# Redesigning a minibinder for a DUF2383 protein

The target was a DUF2383 domain-containing protein from Bacteroidota.

Target sequence: MIKIKTLNTDISIHVLRKLLEINHNRIDVYKTAFNGTRYKDLKTFFTGCIKTSQKCNVELENEVQQLDGDILNNFSVTGKIFTFWMIINVALSNYGRKRILDYCKYGEEIVKKAYHKVLQKKNSKNITIKQIKIITKQQGLMESDHKNVSYLRDNSV

Starting binder: MTKEELLEKLKALRARYTDPKVLKAIDDFYEQVADDGDDYTEKEYESMYKHHAPAIEILDKQEKAKQ

A model of the two together, with the target as the first chain:
């Protein structure tokens, strides 16, 4: 089947690539954090988030490929979401447990906002019903991770 | 704080540094805030500054340690 690329297809690819970039940066930051912490519960949290973002990106990559879009290999140069994750990475490399969790919660709020923006009516008109269902499911997984980090933060002395 | 208050605080923050990597980090964040719509609450803008300013200071110290 030959896929026809249109202006709406290009906008759809752009939307999906923004979520791919967020998840890719999240994976990279949390892999570094995993290696840099000795707290086993933080390692468990980071592992769960990494697995979630890896699964999300498989789904998003499949959708980009079905739209005949290229998968970007270098996310670090593409956008302002990188700037947020760079700041979080600096914090995770330098702070103790309580502040690490505060910055993780901040990072999860950025992810949550990004998913919310994609699903707003003004933006969701450019993606398919299938893609809305995929992204809505991923949003739910991100809300679960946000609850987990909030619990860890609130129970840290 | 409002969006405009955050942007002014980022200008003031920028004036405290000289390292090009630190200035780029502040400028990229400034542009992201300026180019986004007004869809953040005042508490969210306050949270942005609260998290970014201390991390910028650490980035600056890290860059100075390389000199």
């Amino acid at each position: 089947m030959i896929k026809i690329k249109t202006l709406n297809t290009d906008i759809s690819i752009h939307v999906l690539r923004k979520l791919l970039e967020i998840n890719h940066n999240r994976i990279d930051v949390y892999k570094t954090a995993f290696n840099g912490t000795r707290y086993k519960d933080l390692k468990t949290f980071f592992t769960g988030c990494i697995k979630t973002s890896q699964k999300c990106n498989v789904e998003l990559e499949n959708e980009v490929q079905q739209l005949d879009g290229d998968i970007l290999n270098n996310f670090s140069v593409t956008g302002k979401i990188f700037t947020f994750w760079m700041i979080i990475n600096v914090a995770l490399s330098n702070y103790g447990r309580k502040r690490i969790l505060d910055y993780c919660k901040y990072g999860e709020e950025i992810v949550k906002k990004a998913y919310h923006k994609v699903l707003q009516k003004k933006n969701s008109k450019n993606i398919t019903i299938k893609q809305i269902k995929i992204i809505t499911k991923q949003q739910g997984l991100m809300e679960s991770d946000h609850k987990n980090v909030s619990y860890l933060r609130d129970n840290s002395v | 704080m409002t969006k405009e208050e955050l942007l002014e605080k980022l200008k003031a923050l920028r004036a405290r540094y000289t390292d090009p990597k630190v200035l780029k980090a502040i400028d990229d964040f400034y542009e992201q805030v300026a180019d986004d719509g007004d869809d953040y609450t005042e508490k969210e803008y306050e949270s942005m500054y609260k998290h970014h300013a201390p991390a910028i200071e650490i980035l600056d110290k890290q860059e100075k340690a390389k000199q």

All structures and binding outcomes here were computed, and none has been tested at the bench.

## F29L, E44D and I58L

Carrying F29L, E44D and I58L, the modeled complex appeared far less stable than the starting design, which remained the incumbent. Originally, the binder's F29 in helix 2 rested on target F84. In helix 3, E44 formed a salt bridge with target K113, and I58 lay against target V90, N94 and Y95. The variant could not be placed reliably, leaving the responsible replacement unknown.

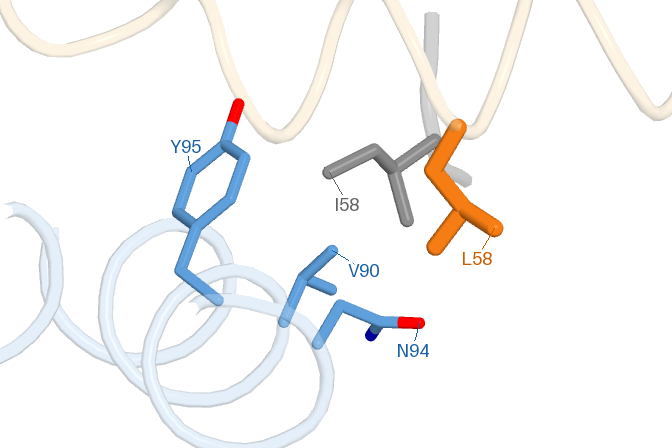
I58L overlaid on the earlier pose, with the old side chain gray, the new one orange, and target V90, N94 and Y95 blue. The close-ups each come from a single predicted structure, whose polar contacts are dashed; the text counts only contacts that most of the models share.

## Y40W, M48S, H52F and A55L

Introducing Y40W, M48S, H52F and A55L brought a steep decline in predicted binding. The binder lost hydrogen bonds from loop residue Y40 to target K117 and from H52 in helix 3 to target Y106. S48, like the methionine, only grazed the target. L55 reached beyond target I87 to I88, A91, Y95 and Y103, but this either crowded the site or, perhaps, failed to repay the lost bonds.

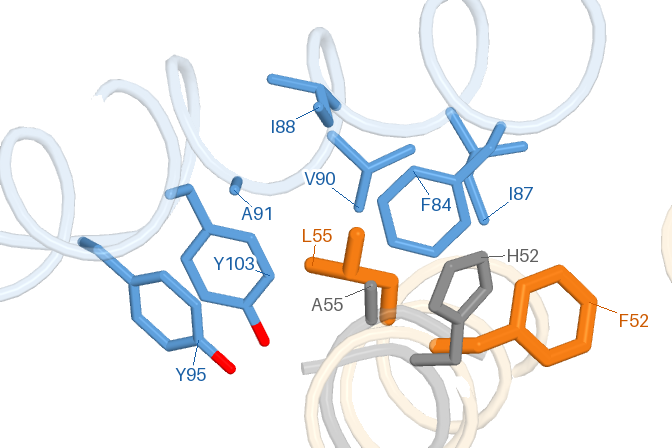
A55L and H52F near target F84, I87, A91, Y95 and Y103.

## D35P, E44P, H51F and A55E

The D35P, E44P, H51F and A55E variant was predicted to perform far worse than the incumbent. No dependable binding arrangement emerged. The prolines replaced acids paired with target K80 and K113, and probably strained their helices. F51 could not reproduce the histidine's hydrogen bond to target D102, while E55 put a charge where alanine had met the target's nonpolar I87.

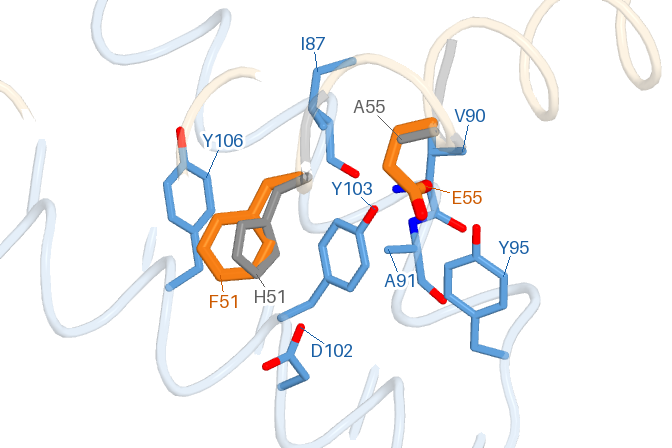
H51F and A55E on the earlier pose, near target I87, D102, Y103 and Y106.

## F29L, A34E and H51Y

Predicted binding after F29L, A34E and H51Y: improved, making this the new incumbent. Y51 gave up the hydrogen bond to target D102 but lay against D102, Y103 and Y106, keeping the backbone hydrogen bond with Y103. A larger ring plausibly suited this aromatic patch, although its contribution was not isolated.

L29 let go of target F84, and E34 made no lasting contact. Elsewhere, the binder's D28 gained a hydrogen bond to target T83, and its S47 met target Y106.

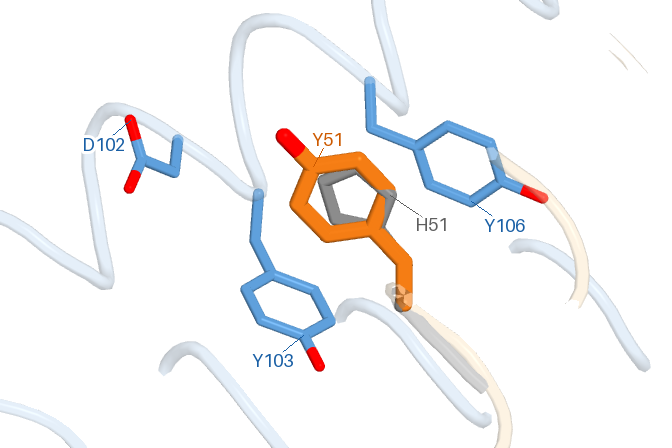
H51Y beside target D102, Y103 and Y106.

## D28L, S47M, M48G and K50W

The D28L, S47M, M48G and K50W variant was expected to bind much more weakly than the incumbent. Its placement was uncertain, but leucine could not preserve D28's hydrogen bond to target T83. Glycine may also have loosened helix 3, just as M47 and W50 added bulk near target Y106 and Y103.

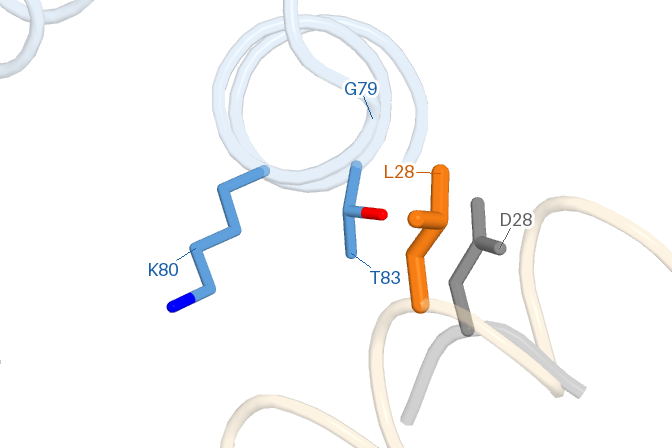
D28L beside target G79, K80 and T83.

## Y49W and I58V

Y49W and I58V improved predicted binding, and both were carried forward. Position 49 in helix 3 had no consistent target contact before or after, and the smaller V58 still touched target V90, N94 and Y95. The binder's A55 and L59 gained contacts with target Y103 and V90, respectively, so the helix may have settled more snugly.

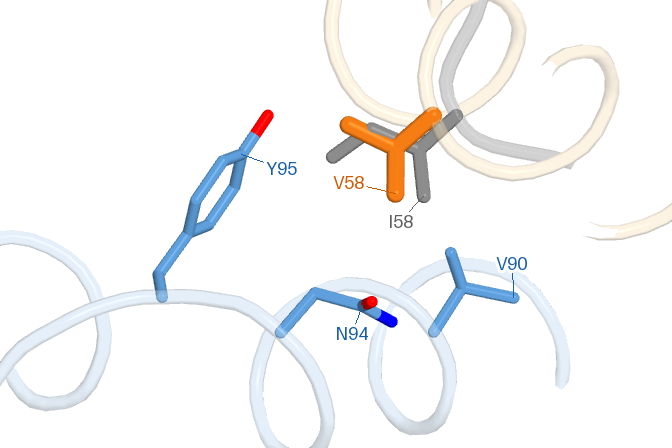
I58V against target V90, N94 and Y95.

## D38S and Y51F

With D38S and Y51F, the modeled complex looked much less stable than the incumbent. D38 in helix 2 had made no lasting target contact, whereas Y51 had rested on target D102, Y103 and Y106. Losing either the acid or the tyrosine hydroxyl might have mattered, but there was no trustworthy structure to distinguish them.

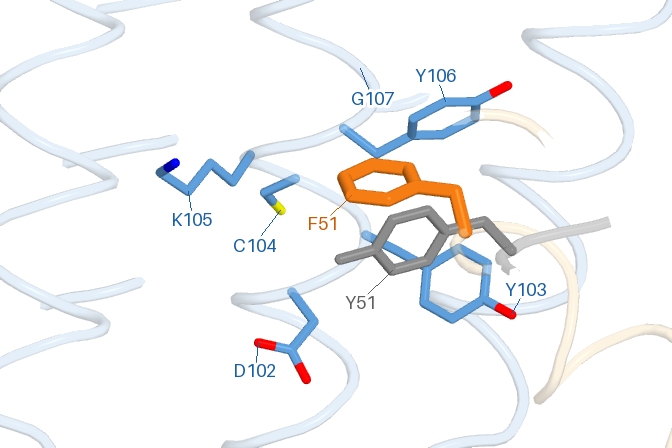
Y51F on the earlier pose, near target D102, Y103 and Y106.

## D28V and A55M

Introducing D28V and A55M produced a large drop in predicted binding. V28 touched target G79 and K80 but lost the hydrogen bond to T83. M55 spread onto target V90, A91 and Y95, while the binder's V58 lost Y95 and its L59 moved from V90 to M86. The long methionine may have displaced useful packing by its neighbors.

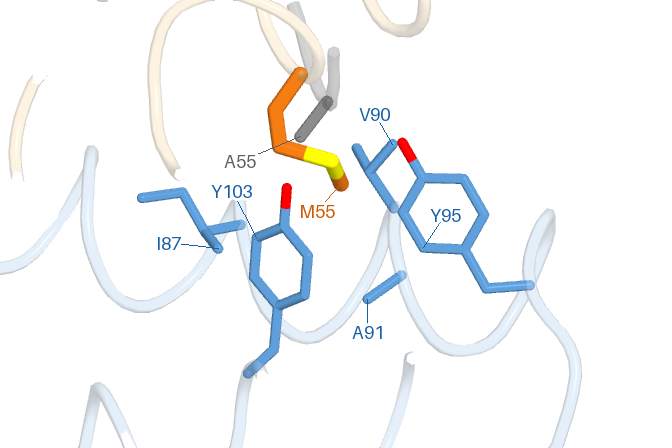
A55M among target I87, V90, A91, Y95 and Y103.

## R16K, E31Q, D35E and V58I

In the predictions, the R16K, E31Q, D35E and V58I variant outperformed the incumbent and took its place. D35 had by now only brushed target K80, and E35 restored a salt bridge, plausibly through its longer reach. K16 in helix 1 stayed off the interface, and Q31 only skimmed target K80. I58 kept valine's partners, while the binder's A55 lost target Y103. The salt bridge was an appealing explanation, but was never tested alone.

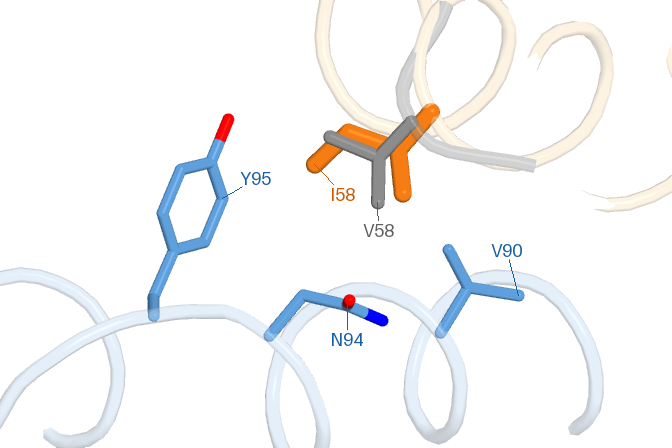
V58I against target V90, N94 and Y95.

## D39N and M48A

Computed binding after D39N and M48A: sharply reduced. D39, at the end of helix 2, had formed salt bridges with target K117 and K122 and a backbone hydrogen bond with K113. Neutral N39 held none of these, and A48 lost a faint contact with target Y106. The binder also shifted, suggesting that the charge had helped anchor it.

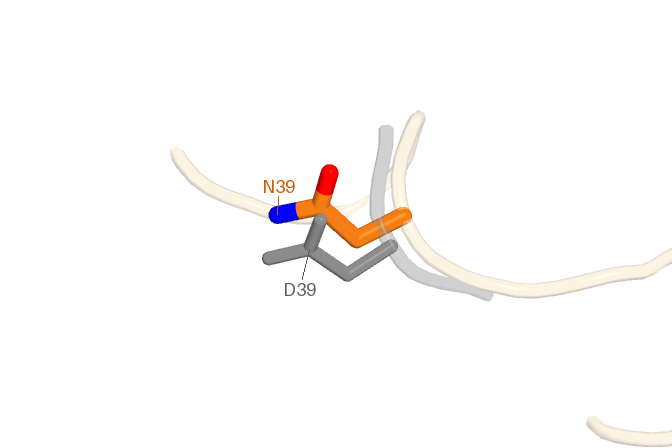
D39N with the old binder overlaid on the new pose and no target residue close enough to draw.

## K24L, Y51W and P54S

One would have expected the K24L, Y51W and P54S variant, judging by its model, to bind far more weakly than the incumbent. L24 in helix 2 lost the lysine's hydrogen bond to the backbone of target T78. W51 kept tyrosine's packing partners but lost the backbone hydrogen bond with target Y103, perhaps because the larger ring sat differently. New hydrogen bonds from S54 to target R99 and Y103 did not rescue the combination.

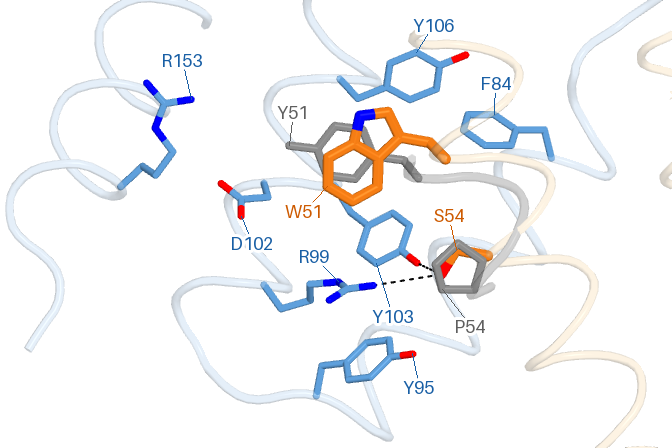
Y51W and P54S near target R99, D102, Y103 and Y106.

## D28L, Y51H and I58Q

D28L, Y51H and I58Q greatly weakened predicted binding. L28 traded target K80 and T83 for G79, losing a hydrogen bond, and the smaller H51 no longer reached target D102. Q58 kept the same neighbors, though its polar amide may have suited target V90 and Y95 less well than isoleucine.

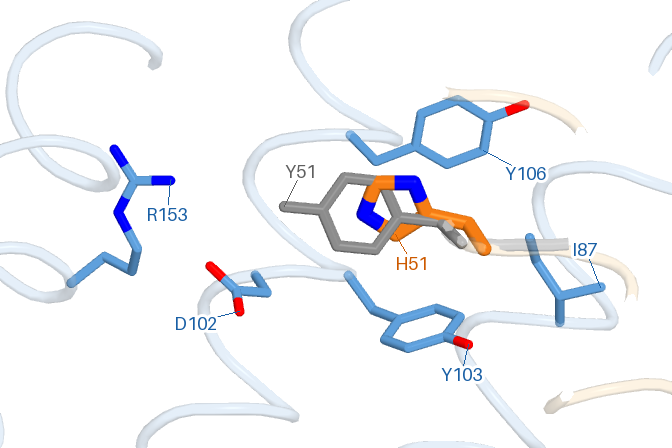
Y51H beside target D102, Y103 and Y106.

## D36S, D39N, Y40W and E44R

Carrying D36S, D39N, Y40W and E44R, the modeled complex appeared far less stable than the incumbent. No convincing docked position was found. The replacements removed three acids that had paired with target K113, K117 and K122, and enlarged the loop residue resting on K113. R44 probably added repulsion against these lysines.

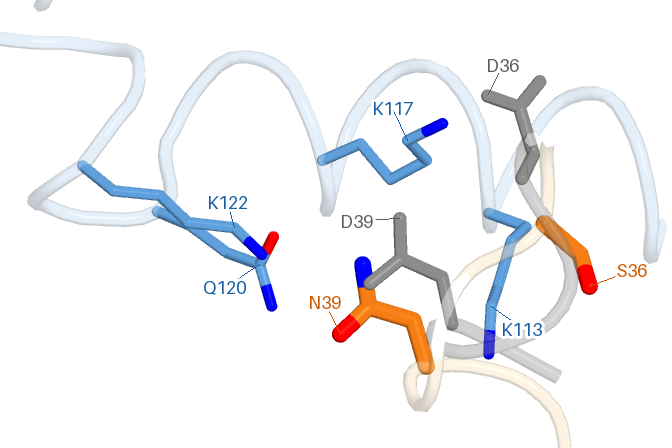
D39N and D36S on the earlier pose, near target K113, K117 and K122.

## H52F and L59F

Introducing H52F and L59F gave a large decline in computed binding. H52 had nestled among target F84, I87 and Y106, hydrogen bonding to the last, whereas F52 retained only I87. F59 added target M86 to its contact with V90, but the binder's K21, A25 and D28 each lost a contact. Either the missing polar ring or the extra bulk at 59 could have been responsible.

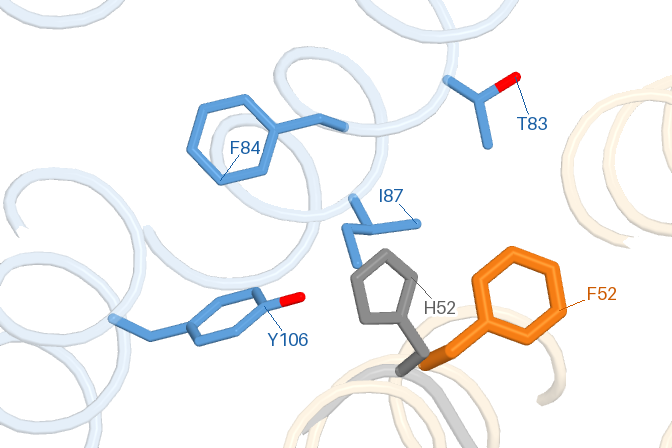
H52F among target F84, I87 and Y106.

## E44D and K50L

Against the target, the E44D and K50L variant was predicted to fare worse than the incumbent. The shorter D44 kept the salt bridge to target K113 but no longer lay along that lysine, and the binder's D39 lost its bridge to target K122. Position 50 still only grazed target Y103. Glutamate's length may have helped seat the binder, whose packing now increased at target F84 and thinned at M86 and I87.

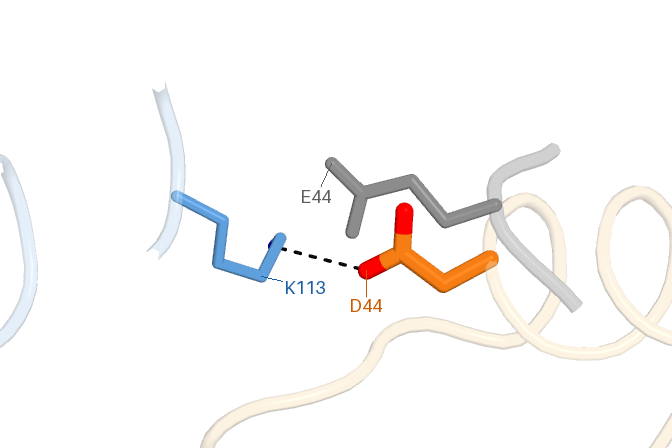
E44D beside target K113.

## L6V, Y51H and H52F

Predicted binding after L6V, Y51H and H52F: greatly reduced. The binding geometry was unresolved. L6 in helix 1 had been away from the interface, although shortening it could have affected the fold. The other replacements altered both rings facing target Y106 and removed H52's ability to hydrogen bond there, a plausible source of the loss.

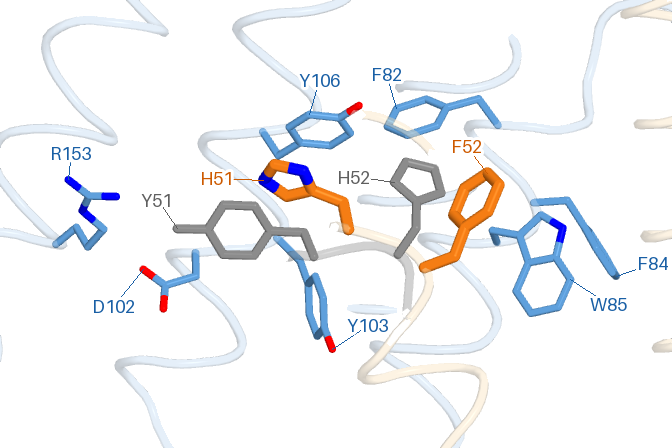
H52F and Y51H near target F84, D102, Y103 and Y106.

## K21R, M48L and H52R

The K21R, M48L and H52R variant was expected to bind more weakly than the incumbent. R21 in helix 2 still rested on target M86, and L48 made fuller contact with target Y106. R52 preserved the hydrogen bond to Y106 and contact with target F84 but lost I87, suggesting that flexible arginine only partly substituted for the compact ring.

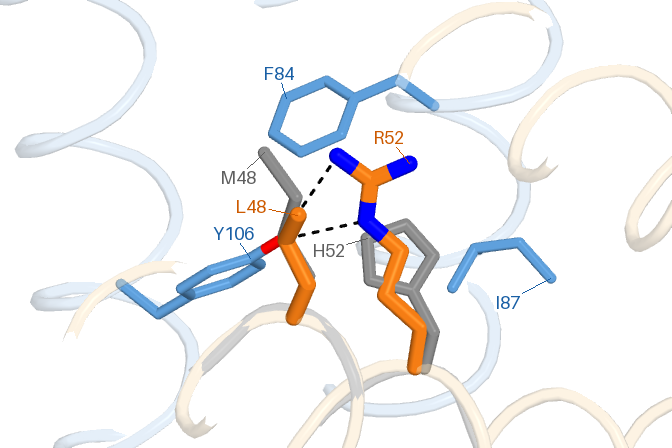
H52R and M48L near target F84, I87 and Y106.

## The resulting design

The best design came from the R16K, E31Q, D35E and V58I variant, and was predicted to bind far better than the starting binder. Altogether it carried R16K, F29L, E31Q, A34E, D35E, Y49W and H51Y, with position 58 back at isoleucine.

Final sequence: MTKEELLEKLKALRAKYTDPKVLKAIDDLYQQVEEDGDDYTEKEYESMWKYHAPAIEILDKQEKAKQ

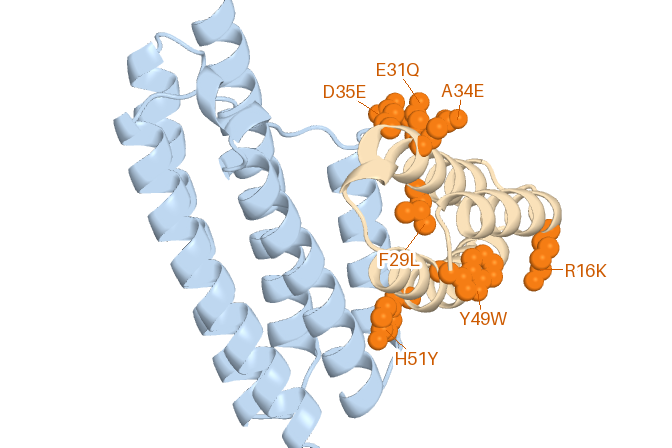
The final complex, with the target pale blue, the binder pale orange, and side chains that differ from the start as orange spheres.

## What this target wants

The predictions favored acids facing the target's lysines: binder E35 for K80, D36 and D39 for K117 (with D39 also reaching K122), and E44 for K113. They also favored keeping binder D28, hydrogen bonded to target T83.

Along helix 3, the preferred binder residues were tyrosine at 51, against target D102, Y103 and Y106, and histidine at 52, combining contact with target F84 and I87 with a hydrogen bond to Y106. Position 55 stayed small, while isoleucine or valine at 58 covered target V90, N94 and Y95.

Predicted binding fell in variants that removed those acids, replaced Y51 or H52, enlarged A55, or put proline or glycine into the helices. Because replacements always came in groups, these individual preferences remain inferences. Above all, the models argued against trading an established hydrogen bond or salt bridge for extra hydrophobic bulk.